# Fitting a nanobody to a phosphotransferase IIA domain

A histidine sits on a strand of this target, with arginines nearby and a helix rich in leucine and alanine alongside. The protein is an Ntr-type mannitol/fructose-specific IIA domain of the phosphotransferase system, from Burkholderiales, and the binder is a 121-residue nanobody. All structures and binding outcomes here are computed predictions, not measurements.

Target sequence: MNRVASILSPERIRIDLAVSAKNQVFDDAARLFVPNDGMEPTRVVASLAARESLGSTGLGQGVAIPHARVKGLRQAIAAFIRLCPPISFDAPDGKPVSEMLIVLVPEQATEDHLQMLAEAAEMFNDRRFRDHLRDQNDAAGVYRAFADWPMIAA

Starting nanobody: QWQLVESGGGLVQAGGSLRLSCTASGFTTILILMGWYRQTAGNEREWVAFIDSRGNTSYADSVEGRFTISRDNAKNTVYLQMNSLKPEDTAVYYCAALDLDREEVDLTNYWGQGTPVTVSS

Backbone model:
Amino acid sequence: MNRVASILSPERIRIDLAVSAKNQVFDDAARLFVPNDGMEPTRVVASLAARESLGSTGLGQGVAIPHARVKGLRQAIAAFIRLCPPISFDAPDGKPVSEMLIVLVPEQATEDHLQMLAEAAEMFNDRRFRDHLRDQNDAAGVYRAFADWPMIAA
Amino acid sequence: QWQLVESGGGLVQAGGSLRLSCTASGFTTILILMGWYRQTAGNEREWVAFIDSRGNTSYADSVEGRFTISRDNAKNTVYLQMNSLKPEDTAVYYCAALDLDREEVDLTNYWGQGTPVTVSS
């Protein structure tokens, strides 16, 4: 199991979400994390918004990796959101974003947390992964796409 | 201080070839992705190609089959071989990198200053 799959789960996967702006996405993302160790939704939103204000977390090609260090968080955790329709995200290629992996890490992040972010970026750069991911129509399928991502892809 | 320095741009006839290079220096952390965007006057930057640290490549539909991205890890340099050039490929080509900052635990995009490519018909 790769590092990204170890911090994702089907209950934190939302597809066909309809919102019109980044802040609405972060509000919805925060709700996906709420059952986890009493983490306050407003703190999650503030942390994601603060990081995004320094520059877009869009990678191009319709994907983004919003991420933030969150005070009080003990373990790294991720959520996945697919938007229908895509929204403007100030991505480097000017294209709207439809799919994102949101990654929260503790303030005292470890080498494993660095590797989780690196892995997520490499997955989203893989065109075969992006196409496969977009073909999945439910949370279980999306989760399997992340979990199955090839360990031998170099 | 970090830099991304492009070279290899110029004027070429349609159907011709150019090879761009970009050398990264001053980065003390992991460069996850290196690659190229391009921009014509009055338009947004257009993604062209990226290559990750493992050598996996990704291309925009408009260049796939004609452009090849590669890297030389010893020189911390990425190359873009551009074949079968068209007038539509005329643009300023920007080196781009995605860096993982260990201290901030952050993914950040960096840009070079650009190298112009003109393809005449």

Numbering runs sequentially along each chain, with no antibody scheme. In the starting design, our first baseline, CDR3 lays L107 against that histidine, target H67, and L100 against target L114 and L117. CDR1 and CDR2 meet the same helix farther along, between A118 and N125, while the framework reaches target Q61, P92, D93 and R127.

Trial 1 makes the substitution E103N, and the variant is expected to bind about as well as the baseline. This CDR3 position only grazes target R69, as either glutamate or asparagine, which suggests its charge matters little. The baseline keeps E103.

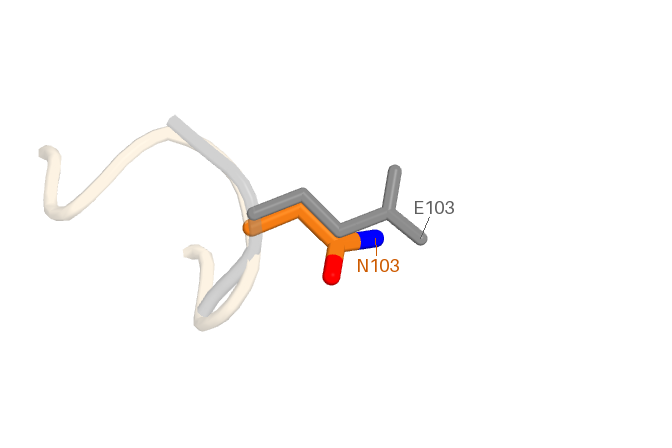
E103N, with the old side chain gray and the new one orange; target residues, blue in these close-ups, are too distant to appear here. Dashes in these pictures mark polar contacts in a single prediction; the description keeps to bonds found in a majority of the models.

In trial 2, introducing L33H and L100S severely impairs predicted binding. In the baseline, L33 of CDR1 rests on target N125, and L100 on target L114 and L117. The variant cannot be placed reliably on the target, so its contacts are unknown. A small, polar serine would plausibly leave those leucines uncovered, but the histidine may share the blame. Neither is kept.

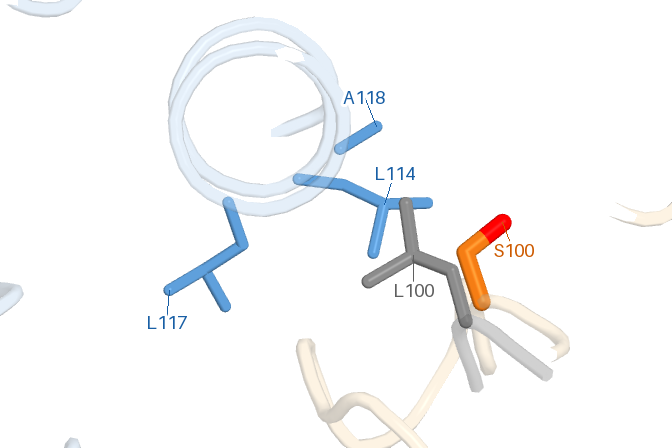
L100S beside target L114, L117 and A118.

From what the model says, the trial 3 pair, D52T and L107E, likely diminishes binding a great deal. D52 in CDR2 lies against target E122, so threonine would remove a meeting of like charges. Glutamate at 107, however, would bring a charge to where leucine nestles among target I65, H67 and L117. That cost may dominate, though there is no dependable structure to check. The baseline stands.

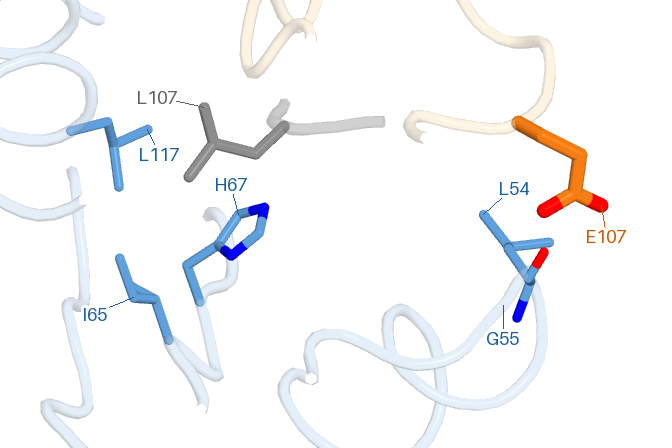
L107E laid onto the earlier design's pose, with target L54, G55, I65, H67 and L117.

The predicted consequence of N56W with L100Y, in trial 4, is much weaker binding. N56 in CDR2 only brushes target N125, whereas L100 sits directly on the helix. The model settles on no convincing arrangement for the variant. Either aromatic ring could be too bulky for its place, and both are dropped.

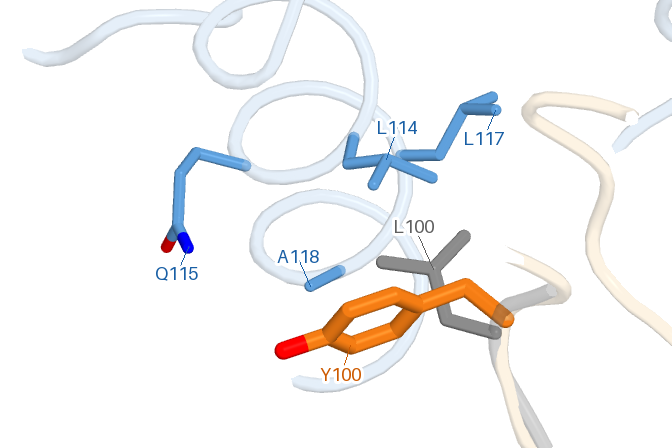
L100Y beside target L114, Q115, L117 and A118.

Swap in L100W alone, as trial 5 does, and the nanobody ends up a far weaker predicted binder. Tryptophan still touches target L114 but loses L117. Here the loss belongs to one position, and being hydrophobic is evidently not enough: a broad, rigid ring probably cannot settle against the helix as leucine does. L100 stays.

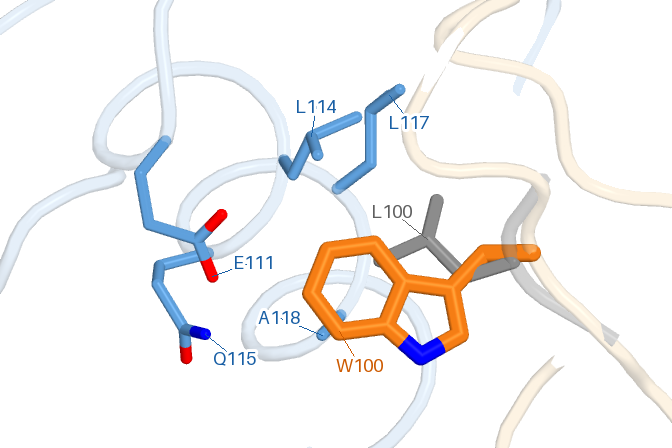
L100W with target E111, L114, Q115, L117 and A118.

Given L107W, the trial 6 variant is expected to fall short of the baseline. Tryptophan keeps target I65 and H67 and reaches target T57 and L59, but gives up L117 and the backbone hydrogen bonds to target R51 and H67. Its neighbors shift too: despite some new contacts along CDR3, binder L98 leaves target L59 and binder L100 leaves target L117. The larger side chain seems to unseat the loop, and it is not kept.

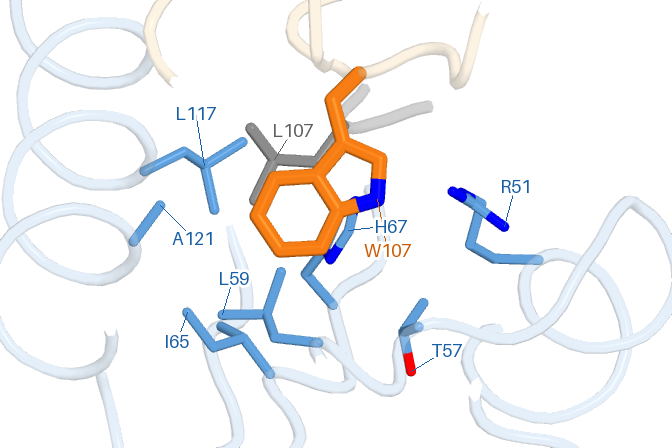
L107W among target R51, T57, L59, I65, H67, L117 and A121.

When introduced together in trial 7, L100F and L107T sharply impair modelled binding. Both original leucines touch target L117, and without them no trustworthy complex emerges. A ring at 100 may crowd the helix while a short threonine at 107 underfills its space, but the effects cannot be separated. The baseline is unchanged.

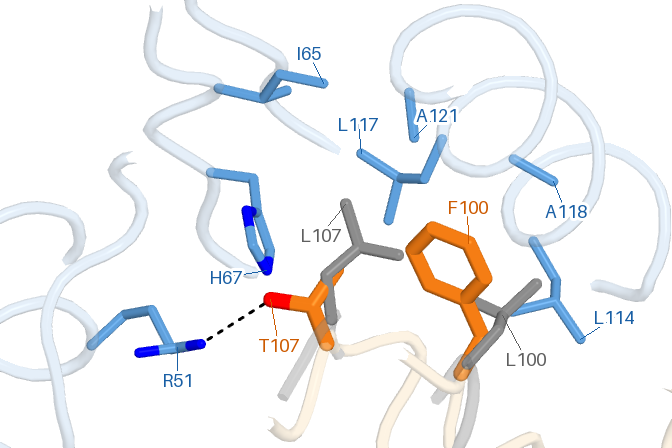
L107T and L100F with target R51, I65, H67, L114, L117, A118 and A121.

According to the model, V105E in trial 8 likely diminishes binding. The binder's valine, in CDR3, lies against target R69, A109 and L114. Glutamate keeps R69 and A109 and forms a salt bridge to the arginine, but it loses L114, and binder E104 loses its own bridge to R69. The substitution appears to trade hydrophobic contact for a charge pairing the loop already had, so valine remains.

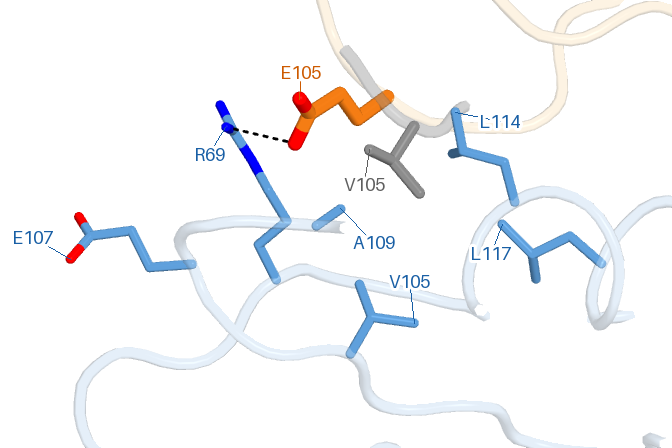
Binder V105E with the target's R69, V105, E107, A109, L114 and L117.

In trial 9, the computed consequence of I32V and S58T is greatly strengthened binding. In CDR1, isoleucine touches target A118 and A121, while the shorter valine touches only A118. In CDR2, serine's hydrogen bond to the backbone of target N125 gives way to threonine packing against that residue. Binder L107 also loses its packing with target I65 and H67. These contacts do not explain so large a gain, and neither substitution can claim it alone. Both enter the new baseline.

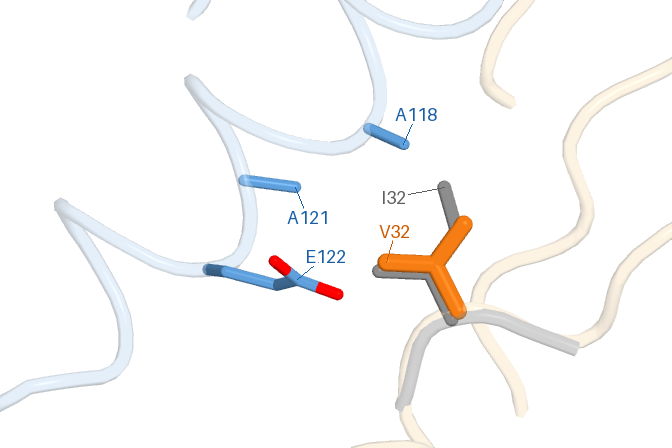
I32V facing target A118, A121 and E122.

Swap in T29G for trial 10 and the nanobody comes out a stronger predicted binder. Neither residue at this CDR1 position makes lasting contact with the target, although binder L107 regains its packing against target H67. Glycine allows backbone shapes that threonine resists, so the benefit may be indirect. G29 is carried forward.

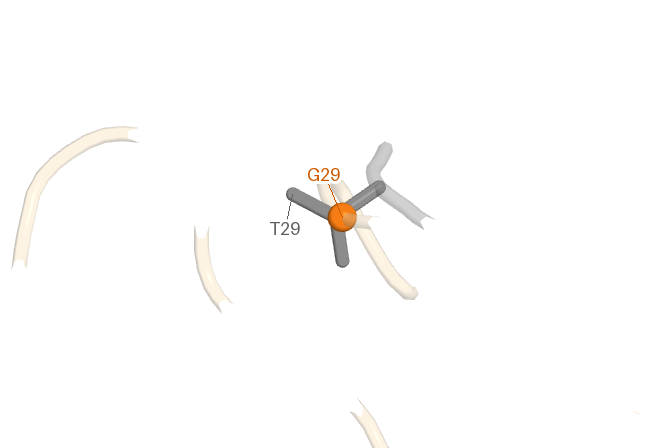
T29G, with no target residue near enough to be drawn.

Given V32L, the trial 11 variant is expected to bind less well than this baseline. Leucine touches target A118 just as valine does. Elsewhere, binder D52 comes away from target E122, and CDR3 rearranges around target R69. With isoleucine and leucine both appearing in lower-ranked designs, a reasonable inference is that this spot by the helix suits a compact side chain. V32 stays.

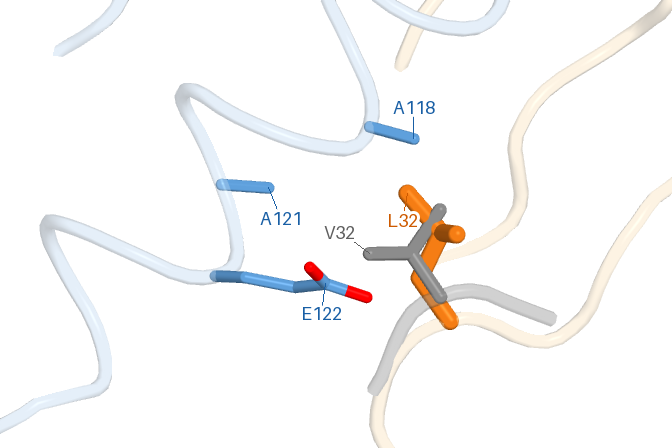
V32L facing target A118, A121 and E122.

Introduced in trial 12, D106Y and T108D have essentially no net effect on predicted binding. Aspartate 106 in CDR3 makes a salt bridge to target R51 and a hydrogen bond to target H67, whereas tyrosine lies against target R51 and L54. Position 108 stays at the fringe, skimming R51 before and also target L54 and S56 after. Meanwhile binder L100 loses target A118, and L107 loses packing with target H67 and L117. Gains and losses may cancel, and the pair is not adopted.

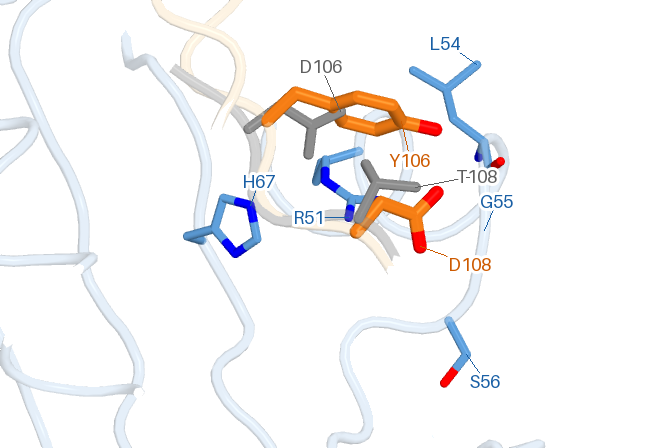
D106Y and T108D near target R51, L54, G55, S56 and H67.

The model indicates that T57A with D106Y, in trial 13, likely enhances binding. Tyrosine again exchanges aspartate's polar bonds for contact with target R51 and L54, whose long carbon-rich side chains can support a ring. This time L100 and L107 hold their contacts. Binder position 57, in CDR2, has no persistent target contact as threonine or alanine. The contrast with trial 12 could come from adding A57 or from omitting D108, so tyrosine's own share is unknown. A57 and Y106 join the baseline.

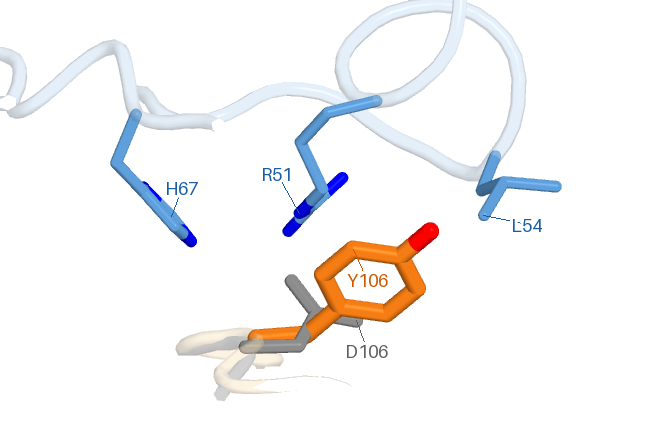
D106Y beside target R51, L54 and H67.

For V105I and L107Q in trial 14, the predicted consequence is much weaker binding. Isoleucine adds target A109 to valine's contacts with R69 and L114. Glutamine retains the backbone hydrogen bonds to target R51 and H67 and adds a bond to the backbone of target L117, but loses target I65. Binder E104 also loses its backbone bond to R69. A polar amide is probably a poor match for this largely hydrophobic spot, though isoleucine may contribute to the drop. Neither is kept.

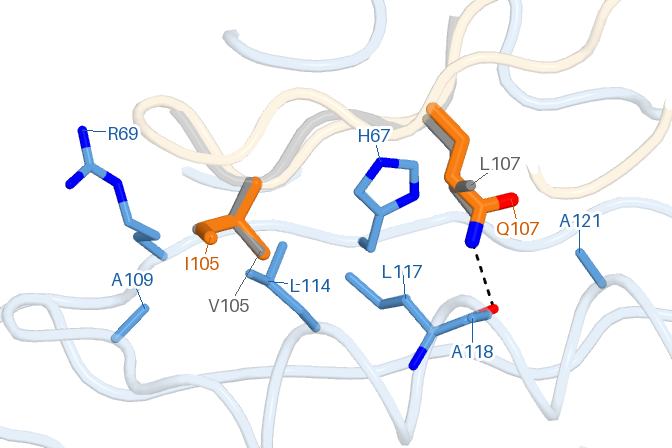
L107Q and V105I with target H67, R69, A109, L114, L117, A118 and A121.

Swap in L100F and V105I for trial 15 and the nanobody ends up far weaker in modelled binding. Phenylalanine touches the same target residues as leucine, L114, L117 and A118, while isoleucine leaves target R69 and lies against A109, L114 and L117. Farther off, binder Y37 loses target D93 and T58 loses target N125. Enlarging both side chains against one helix may tilt the whole nanobody, but neither is isolated here. The baseline stands.

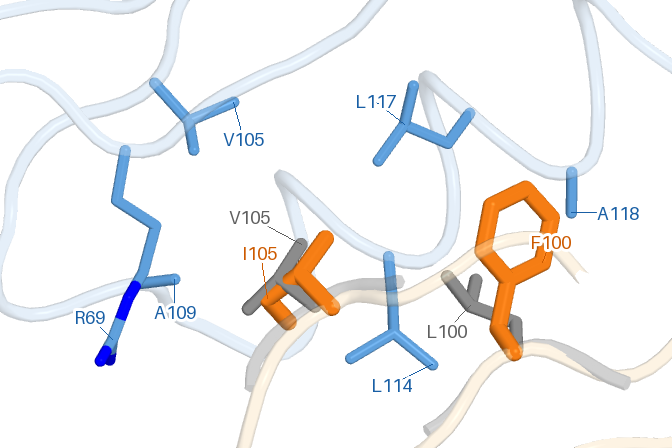
V105I and L100F with the target's R69, V105, A109, L114, L117 and A118.

The best design overall is that of trial 13, which carries T29G, I32V, T57A, S58T and D106Y and is predicted to bind far better than the start.

Final nanobody: QWQLVESGGGLVQAGGSLRLSCTASGFTGILVLMGWYRQTAGNEREWVAFIDSRGNATYADSVEGRFTISRDNAKNTVYLQMNSLKPEDTAVYYCAALDLDREEVYLTNYWGQGTPVTVSS

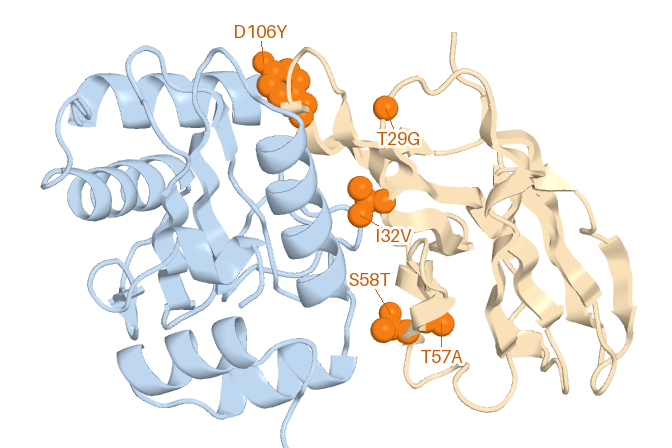
The final complex, with the target pale blue, the binder pale orange and side chains that differ from the start as orange spheres.

Against this target, the predictions favor medium-sized aliphatic side chains at the center of CDR3: L100 on target L114, L117 and A118, V105 on target R69 and L114, and L107 on target I65, H67 and L117, with its backbone bonded to R51 and H67. Around them they favor a compact valine at 32 and glycine at 29, with T58 and the pairing of A57 and Y106 supported only in combination. The modelled interface also has salt bridges from binder R102 to target E111, E104 to target R69, and D61 and E64 to target R127, plus framework aromatics against target Q61, P92 and D93, though no trial varies these.

The predictions disfavor tryptophan at 100 or 107, glutamate at 105 and leucine at 32. Every paired substitution that puts another aromatic or a polar residue at 100, or a polar or charged one at 107, also fares far worse. The favored approach is to keep both central leucines and adjust the fit around them.